Q: The target is a polyketide cyclase from Actinomycetes: MINYESSTYIARPAEEVFAYVADVRNDQHWHKDVKSATVTKGDGQLAVGTVFDVKGMVSGTEEIIAYEAPHKVVLRGGEMGKIVPTDIRTIEPVDGGVRFTRHIDIDADGFMGWMTNRMLGWATKRNAQFVENLKQVLERG

The starting minibinder is: SLKKKEIKKLKKEAKKLTKEPRELVLKFINEAEGLPDSIDGVKSDDDVDEKVASFKQLMRTLA

In silico complex, binder last:
């Protein structure tokens, strides 16, 4: 299991931050390579089992596999080859706001594991940029 | 190790990425061309289409 994470402080209530990041349809506003997302399984209420179809640089799906408002949502990437990544978004209350963390787990081996390890520093930096974008979007609104 | 056919297909997919990840990924694919099967990246019986699909998922995740 290979992983990386990035965190930032967001001066907003936990419930507001959670509602925003649990709804993958918002990802296009803070994740540079996401163009759009739509719910393809589930209804208007987000829950475990909700599936999003995510369009972007490389399109795919994300499924909510844990939904613990207002502290934690876990998204599992749809099957594509043998890699099933997990995006863990956590919210910890702190003075005046929250600490938001986006933690990525990748179950890659062989050549894909080698590639992942070589790119890990770059991926961490990129994740930090996205998490900072999220902070800016939420604090402006 | 990656076979010549697999390398060609992975490079084709990498060229669809935006510039920054594309350049980084192509560099690493080129480095990997010479890696022996004994490099501890764990061998795979996956066919080329499954490897390409795994590669796409990896690019979707990292970028």
């Amino acid at each position: 299991m290979i992983n990386y994470e990035s965190s930032t402080y967001i001066a907003r209530p936990a419930e507001e931050v959670f509602a925003y990041v649990a709804d993958v349809r918002n990802d296009q506003h803070w994740h540079k390579d996401v163009k759009s997302a739509t719910v393809t399984k589930g209804d208007g209420q987000l829950a475990v089992g909700t599936v999003f179809d995510v369009k972007g640089m490389v399109s795919g799906t994300e499924e909510i596999i844990a939904y613990e408002a207002p502290h934690k949502v876990v998204l599992r990437g749809g099957e594509m080859g043998k890699i099933v990544p997990t995006d863990i978004r956590t919210i910890e209350p702190v003075d005046g706001g929250v600490r938001f963390t986006r933690h990525i787990d990748i179950d890659a081996d062989g050549f894909m594991g080698w590639m992942t390890n070589r790119m890990l520093g770059w991926a961490t930096k990129r994740n930090a940029q996205f998490v900072e974008n999220l902070k800016q979007v939420l604090e402006r609104g | 190790s990656l076979k010549k056919k697999e390398i060609k297909k992975l490079k084709k997919e990498a060229k669809k990425l935006t510039k920054e990840p594309r350049e980084l990924v192509l560099k690493f694919i080129n480095e990997a061309e010479g890696l022996p099967d004994s490099i501890d990246g764990v061998k795979s019986d996956d066919d080329v289409d499954e490897k390409v699909a795994s590669f796409k998922q990896l690019m979707r995740t990292l970028a």

A: All the structures and binding outcomes discussed here are computed predictions, not measurements.

Q: What does Thr18→Ile do to the binder?

A: Thr18 sits in a loop against the target's Met57. The variant ranks far lower than the start, which remains the incumbent, the best design so far. It has no reliably predicted placement on the target, so contacts cannot explain the drop.

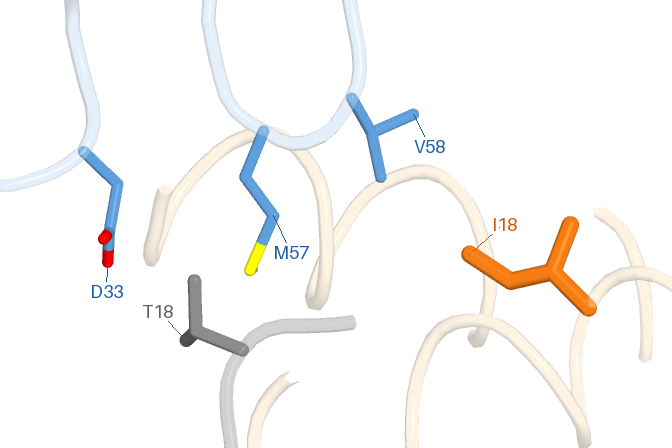
Thr18→Ile, overlaid on the earlier pose, with the old side chain gray, the new one orange and target residues Asp33, Met57 and Val58 blue. These views use one predicted model apiece and draw its polar contacts as dashes; the text goes by what most predictions agree on, which may be fewer bonds.

Q: What about Thr18→Ser + Lys56→Val?

A: Thr18 touches the target's Met57, while Lys56, in helix 3, only grazes target Val58 and Met80. This pair also ranks far lower, again without a dependable pose. Both variants remove Thr18, which suggests that threonine matters there, though Val56 may share the blame.

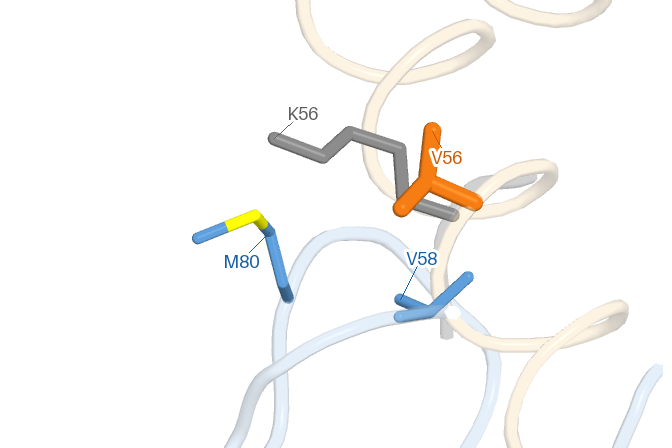
Lys56→Val beside target Val58 and Met80.

Q: And Pro21→Met + Ala53→Met?

A: Pro21, in helix 2, rests on the target's Met57 and Trp122, and Ala53, in helix 3, on its Met80. The result ranks far below the start. The complex is too uncertain to interpret, and neither mutation can be singled out.

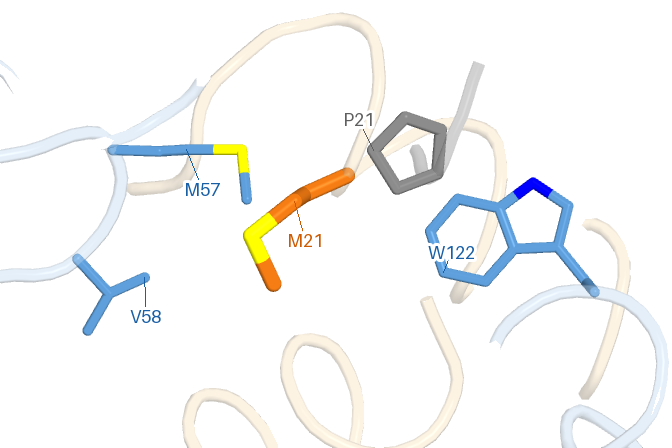
Pro21→Met, overlaid on the earlier pose, with target Met57, Val58 and Trp122.

Q: How does Phe28→Asn fare?

A: Phe28, in helix 2, lies against the target's helical residues Trp114, Met115, Arg118 and Met119. The ranking hardly moves. Asparagine loses Trp114 and Met119 but keeps the others and hydrogen-bonds to Arg118, which may offset the lost nonpolar contact.

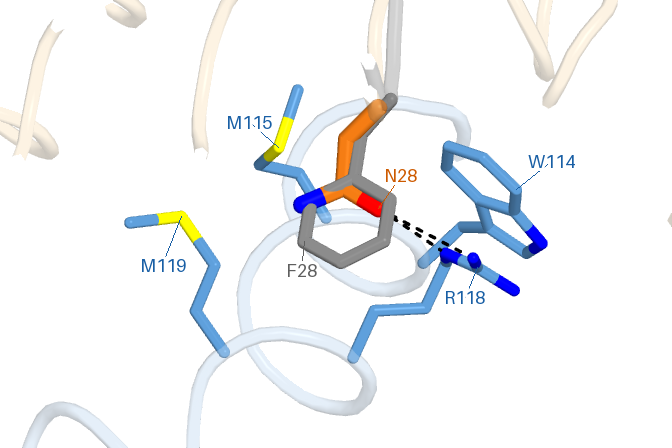
Phe28→Asn with target Trp114, Met115, Arg118 and Met119.

Q: And Phe28→Val?

A: This replaces the same ring on the same patch. It ranks higher and becomes the incumbent. Valine keeps the target's Trp114, Met115 and Arg118, while binder Phe55 now reaches Met115 too. A compact hydrophobic side chain probably fits more easily than the ring, while covering the patch better than asparagine.

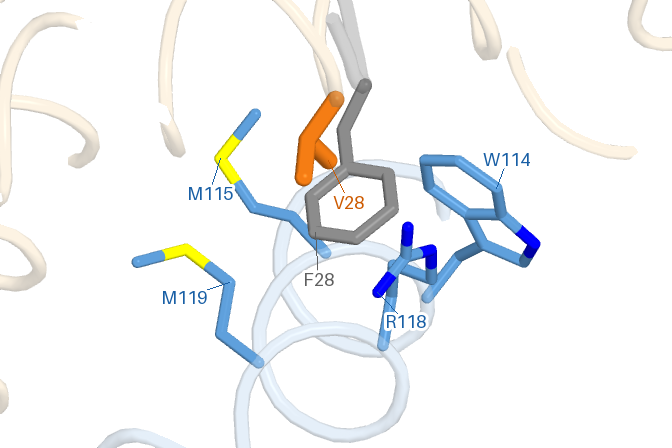
Phe28→Val with target Trp114, Met115, Arg118 and Met119.

Q: What comes of Val28→Leu + Thr61→Lys?

A: Val28 touches the target's Trp114, Met115 and Arg118. Thr61, in helix 3, meets target Pro85 and Ile106, and its backbone hydrogen-bonds to Tyr4. The variant ranks about level with the incumbent and is not kept. Leu28 adds target Met119. Lys61 gives up Ile106 and forms a salt bridge with target Glu62, but sits near the target's positive Arg102. Gains and costs may cancel.

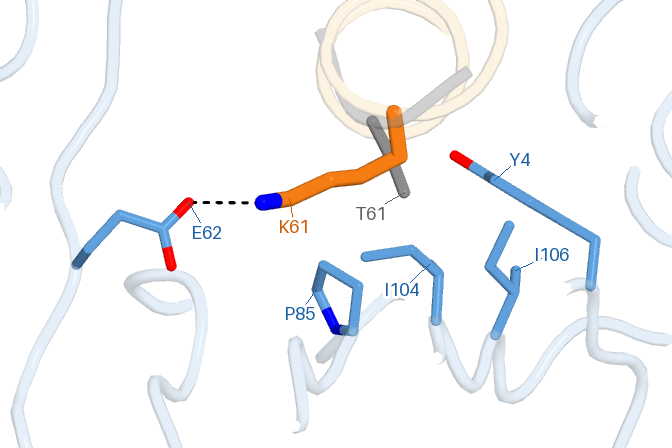
Thr61→Lys with target Tyr4, Glu62, Pro85, Ile104 and Ile106.

Q: What does Leu24→Ile do?

A: Leu24, in helix 2, contacts the target's Met119 and Trp122. The rank is essentially unchanged, so leucine stays. Isoleucine reaches the same partners, which plausibly makes the two isomers interchangeable here.

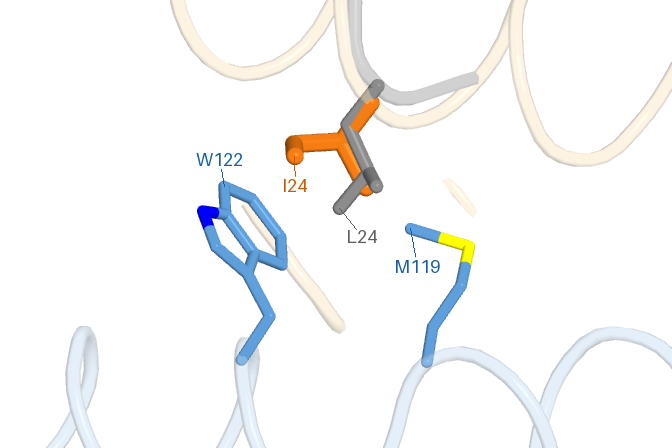
Leu24→Ile beside target Met119 and Trp122.

Q: How about Lys27→Trp?

A: Lys27, in helix 2, holds its positive charge near the target's Arg118. Tryptophan ranks lower. It removes that like-charge pairing and lies against Arg118, both seemingly helpful, so the contacts do not account for the result.

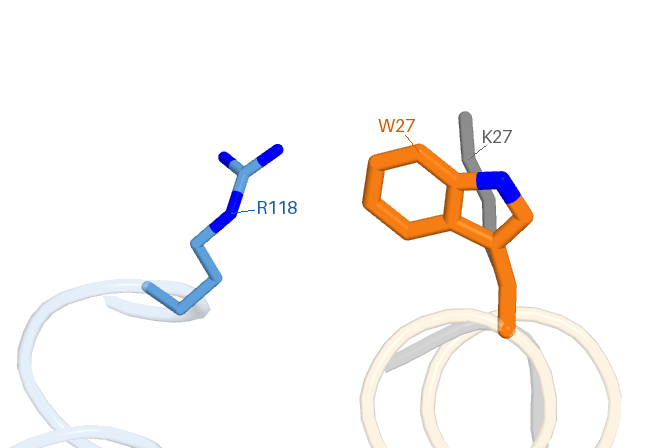
Lys27→Trp beside target Arg118.

Q: And Leu62→Met?

A: Leu62, at the end of helix 3, nestles among the target's Tyr4, Ile106, Thr116, Met119 and Ala123. The variant ranks about the same, and the incumbent stands. Methionine trades Tyr4 for target Leu120, suggesting that this pocket accepts either hydrophobic side chain.

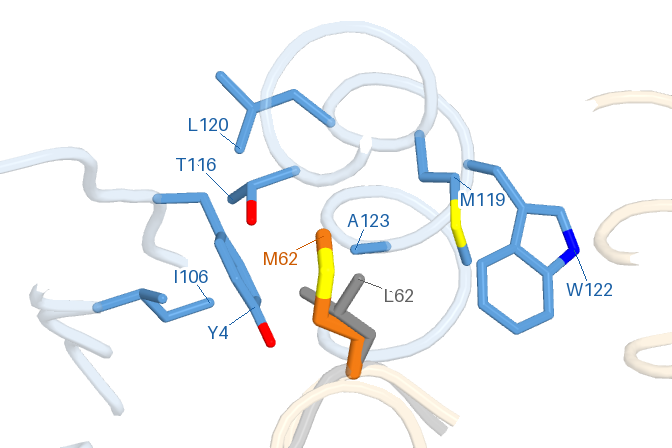
Leu62→Met with target Tyr4, Ile106, Thr116, Met119, Leu120, Trp122 and Ala123.

Q: What happens with Leu35→Phe + Ala63→Leu?

A: Loop residue Leu35 touches the target's Trp114. The terminal Ala63 touches target Trp122 and hydrogen-bonds through its backbone to Arg126. Together the mutations rank lower. Those contacts persist and Leu63 adds target Met57, but binder Glu20 loses its hydrogen bond to Trp122. Extra bulk at either site may disturb the fit.

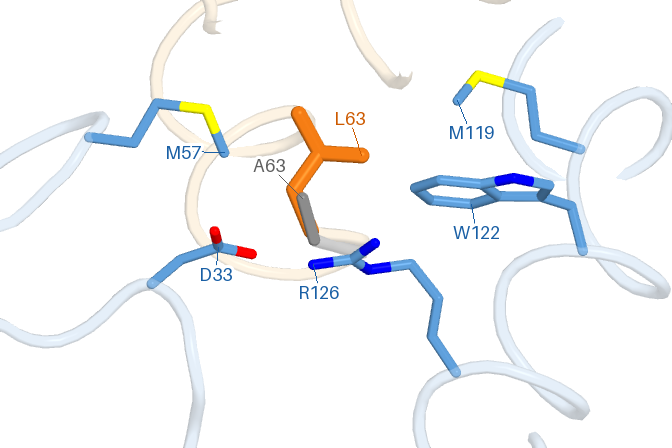
Ala63→Leu with target Asp33, Met57, Met119, Trp122 and Arg126.

Q: What about Glu6→Leu + Leu24→Ile?

A: Glu6, in helix 1, has no consistent partner, and Leu24 meets the target's Met119 and Trp122. This variant ranks higher, and both mutations carry forward. Leu6 and binder Ile39 now contact target Phe111, while Ile24 keeps only Trp122. Since Leu24→Ile alone made little difference, Leu6 is the likely contributor, perhaps by helping to bury the Phe111 ring.

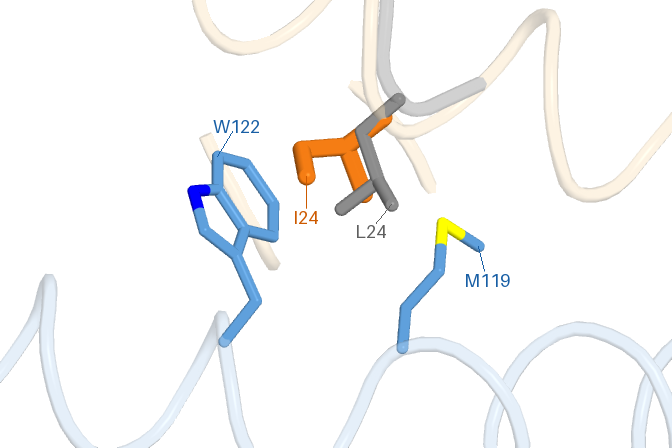
Leu24→Ile in the paired variant, with target Met119 and Trp122.

Q: And Ile39→Val + Lys56→Pro?

A: Ile39 reaches from a loop to the target's Phe111, and Lys56 brushes target Val58 and Met80. The pair ranks below the incumbent. Val39 still meets Phe111, but binder Leu17 and Thr18 lose target Met57. Proline lacks the backbone NH that a helix uses for hydrogen bonding, so it may distort helix 3, although its effect is not isolated.

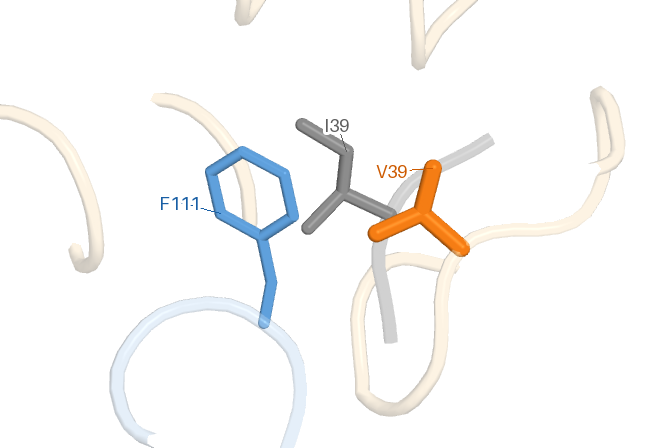
Ile39→Val beside target Phe111.

Q: How does Ala32→Met + Gln57→Leu fare?

A: Ala32, in helix 2, sits against the target's Phe111 and Trp114. Gln57, in helix 3, hydrogen-bonds to the target backbone at Gly78 and Ile83 and touches Met80, Ile83 and Pro85. The variant ranks far lower. Met32 keeps alanine's partners, whereas Leu57 loses the hydrogen bonds and Met80. Leaving those backbone groups unpaired is a plausible cause, but crowding by Met32 could contribute.

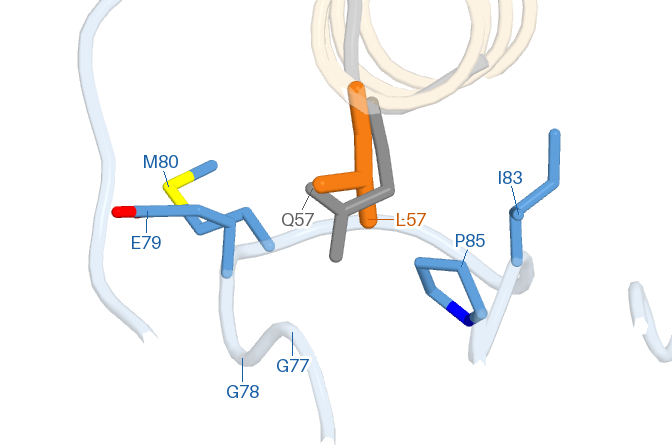
Gln57→Leu with target Gly77, Gly78, Glu79, Met80, Ile83 and Pro85.

Q: What does Leu58→Asp do?

A: In the incumbent, Leu58 extends from helix 3 to the target's Ile106, Thr116 and Met119. Aspartate sends the design far down the ranking. It only skims target Pro85, Ile106 and Thr116, probably leaving a gap while placing a charge in largely nonpolar surroundings.

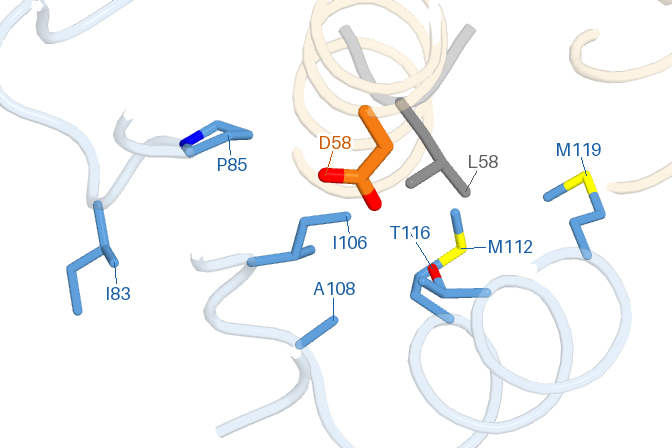
Leu58→Asp with target Ile83, Pro85, Ile106, Ala108, Met112, Thr116 and Met119.

Q: And Glu20→Phe + Met59→Asp?

A: Glu20, in helix 2, hydrogen-bonds to the target's Trp122 and forms a salt bridge with its Arg126. Met59, in helix 3, touches target Met119. This combination ranks far lower too. Phe20 lies on Trp122 without the polar links, Asp59 has no lasting contact, and binder Leu17, Thr18 and Pro21 all leave target Met57. Lost charge pairing, lost hydrophobic contact or both could be responsible.

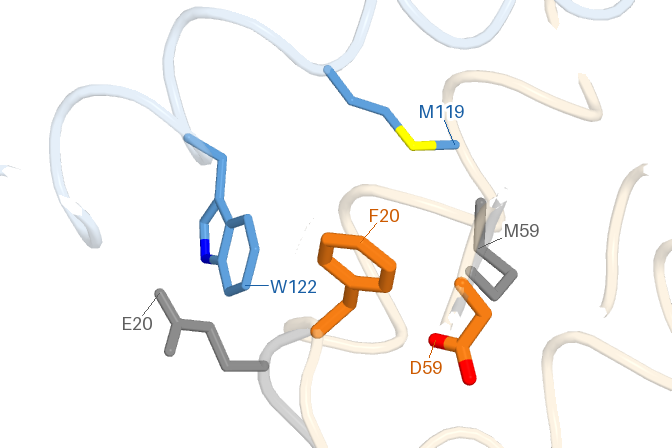
Glu20→Phe + Met59→Asp, with the old binder overlaid on the new pose, beside target Met119 and Trp122.

Q: What comes of Ile24→Ala + Ala53→Glu?

A: Ile24 touches the target's Trp122, and Ala53 its Met80. The variant ranks higher and takes over as incumbent. Both new residues keep those partners. Binder Glu20 swaps its Trp122 hydrogen bond for a salt bridge with target Lys32, and binder Val25 regains target Met119. A smaller residue 24 may let helix 2 settle differently, but Glu53 could equally be contributing.

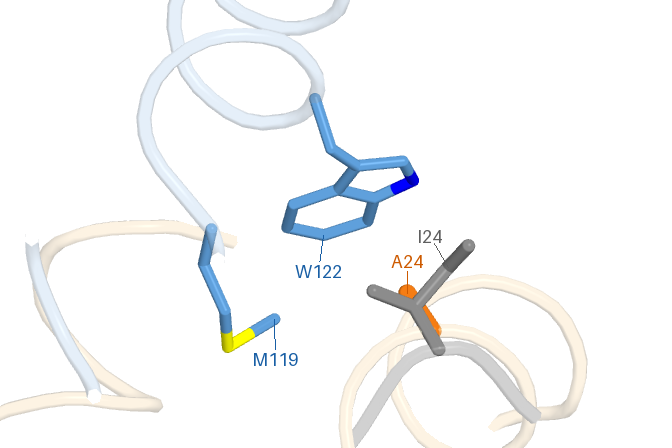
Ile24→Ala beside target Met119 and Trp122.

Q: How about Leu58→Ser?

A: Leu58 now contacts the target's Ile106, Met112, Met115 and Thr116. With serine, the design ranks far lower. The short side chain makes only glancing contact with target Ile83, Met112 and Thr116. Because neutral serine and charged aspartate both cost so much, the shared problem is probably the loss of hydrophobic bulk.

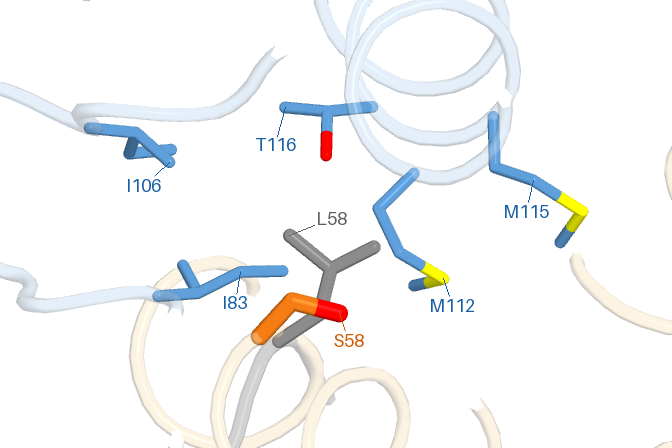
Leu58→Ser with target Ile83, Ile106, Met112, Met115 and Thr116.

Q: Which design ranks highest overall?

A: The one carrying Glu6→Leu + Leu24→Ala + Phe28→Val + Ala53→Glu. It ranks far higher than the start, and its interface is confidently predicted: SLKKKLIKKLKKEAKKLTKEPREAVLKVINEAEGLPDSIDGVKSDDDVDEKVESFKQLMRTLA

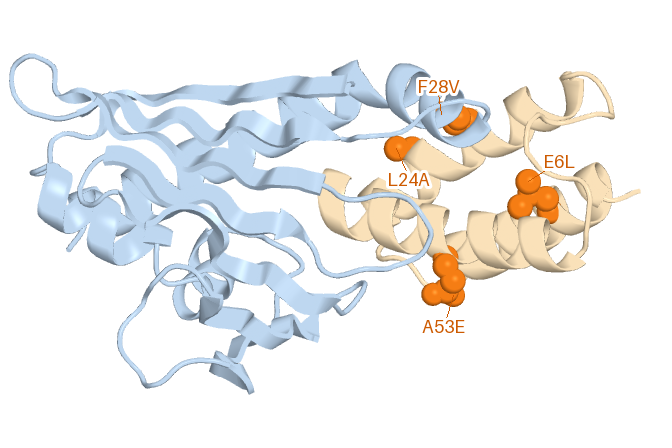
The final complex, with the target pale blue, the binder pale orange and side chains that differ from the start as orange spheres.

Q: So what does this target want from a binder?

A: The predictions favor moderately sized hydrophobic side chains along the target's helical face from Phe111 to Ala123. On the binder, that means leucine at 58, valine or possibly leucine at 28, leucine or methionine at 62, and probably leucine at 6 to cover Phe111. Alanine at 24 and glutamate at 53 are favored as a pair.

Around that core, the predictions favor keeping the binder's polar anchors: Gln57 for the target backbone at Gly78 and Ile83, Glu20 for target Lys32 and Arg126, and Thr18 beside target Asp33 and Met57. The case for Gln57 and Glu20 rests on paired mutations, as does that for retaining binder Pro21 and Met59.

They disfavor a small polar or charged residue at binder position 58, isoleucine at 18 and tryptophan at 27. Less certainly, they also argue against proline within helix 3 and added bulk at 32, 35 or 63.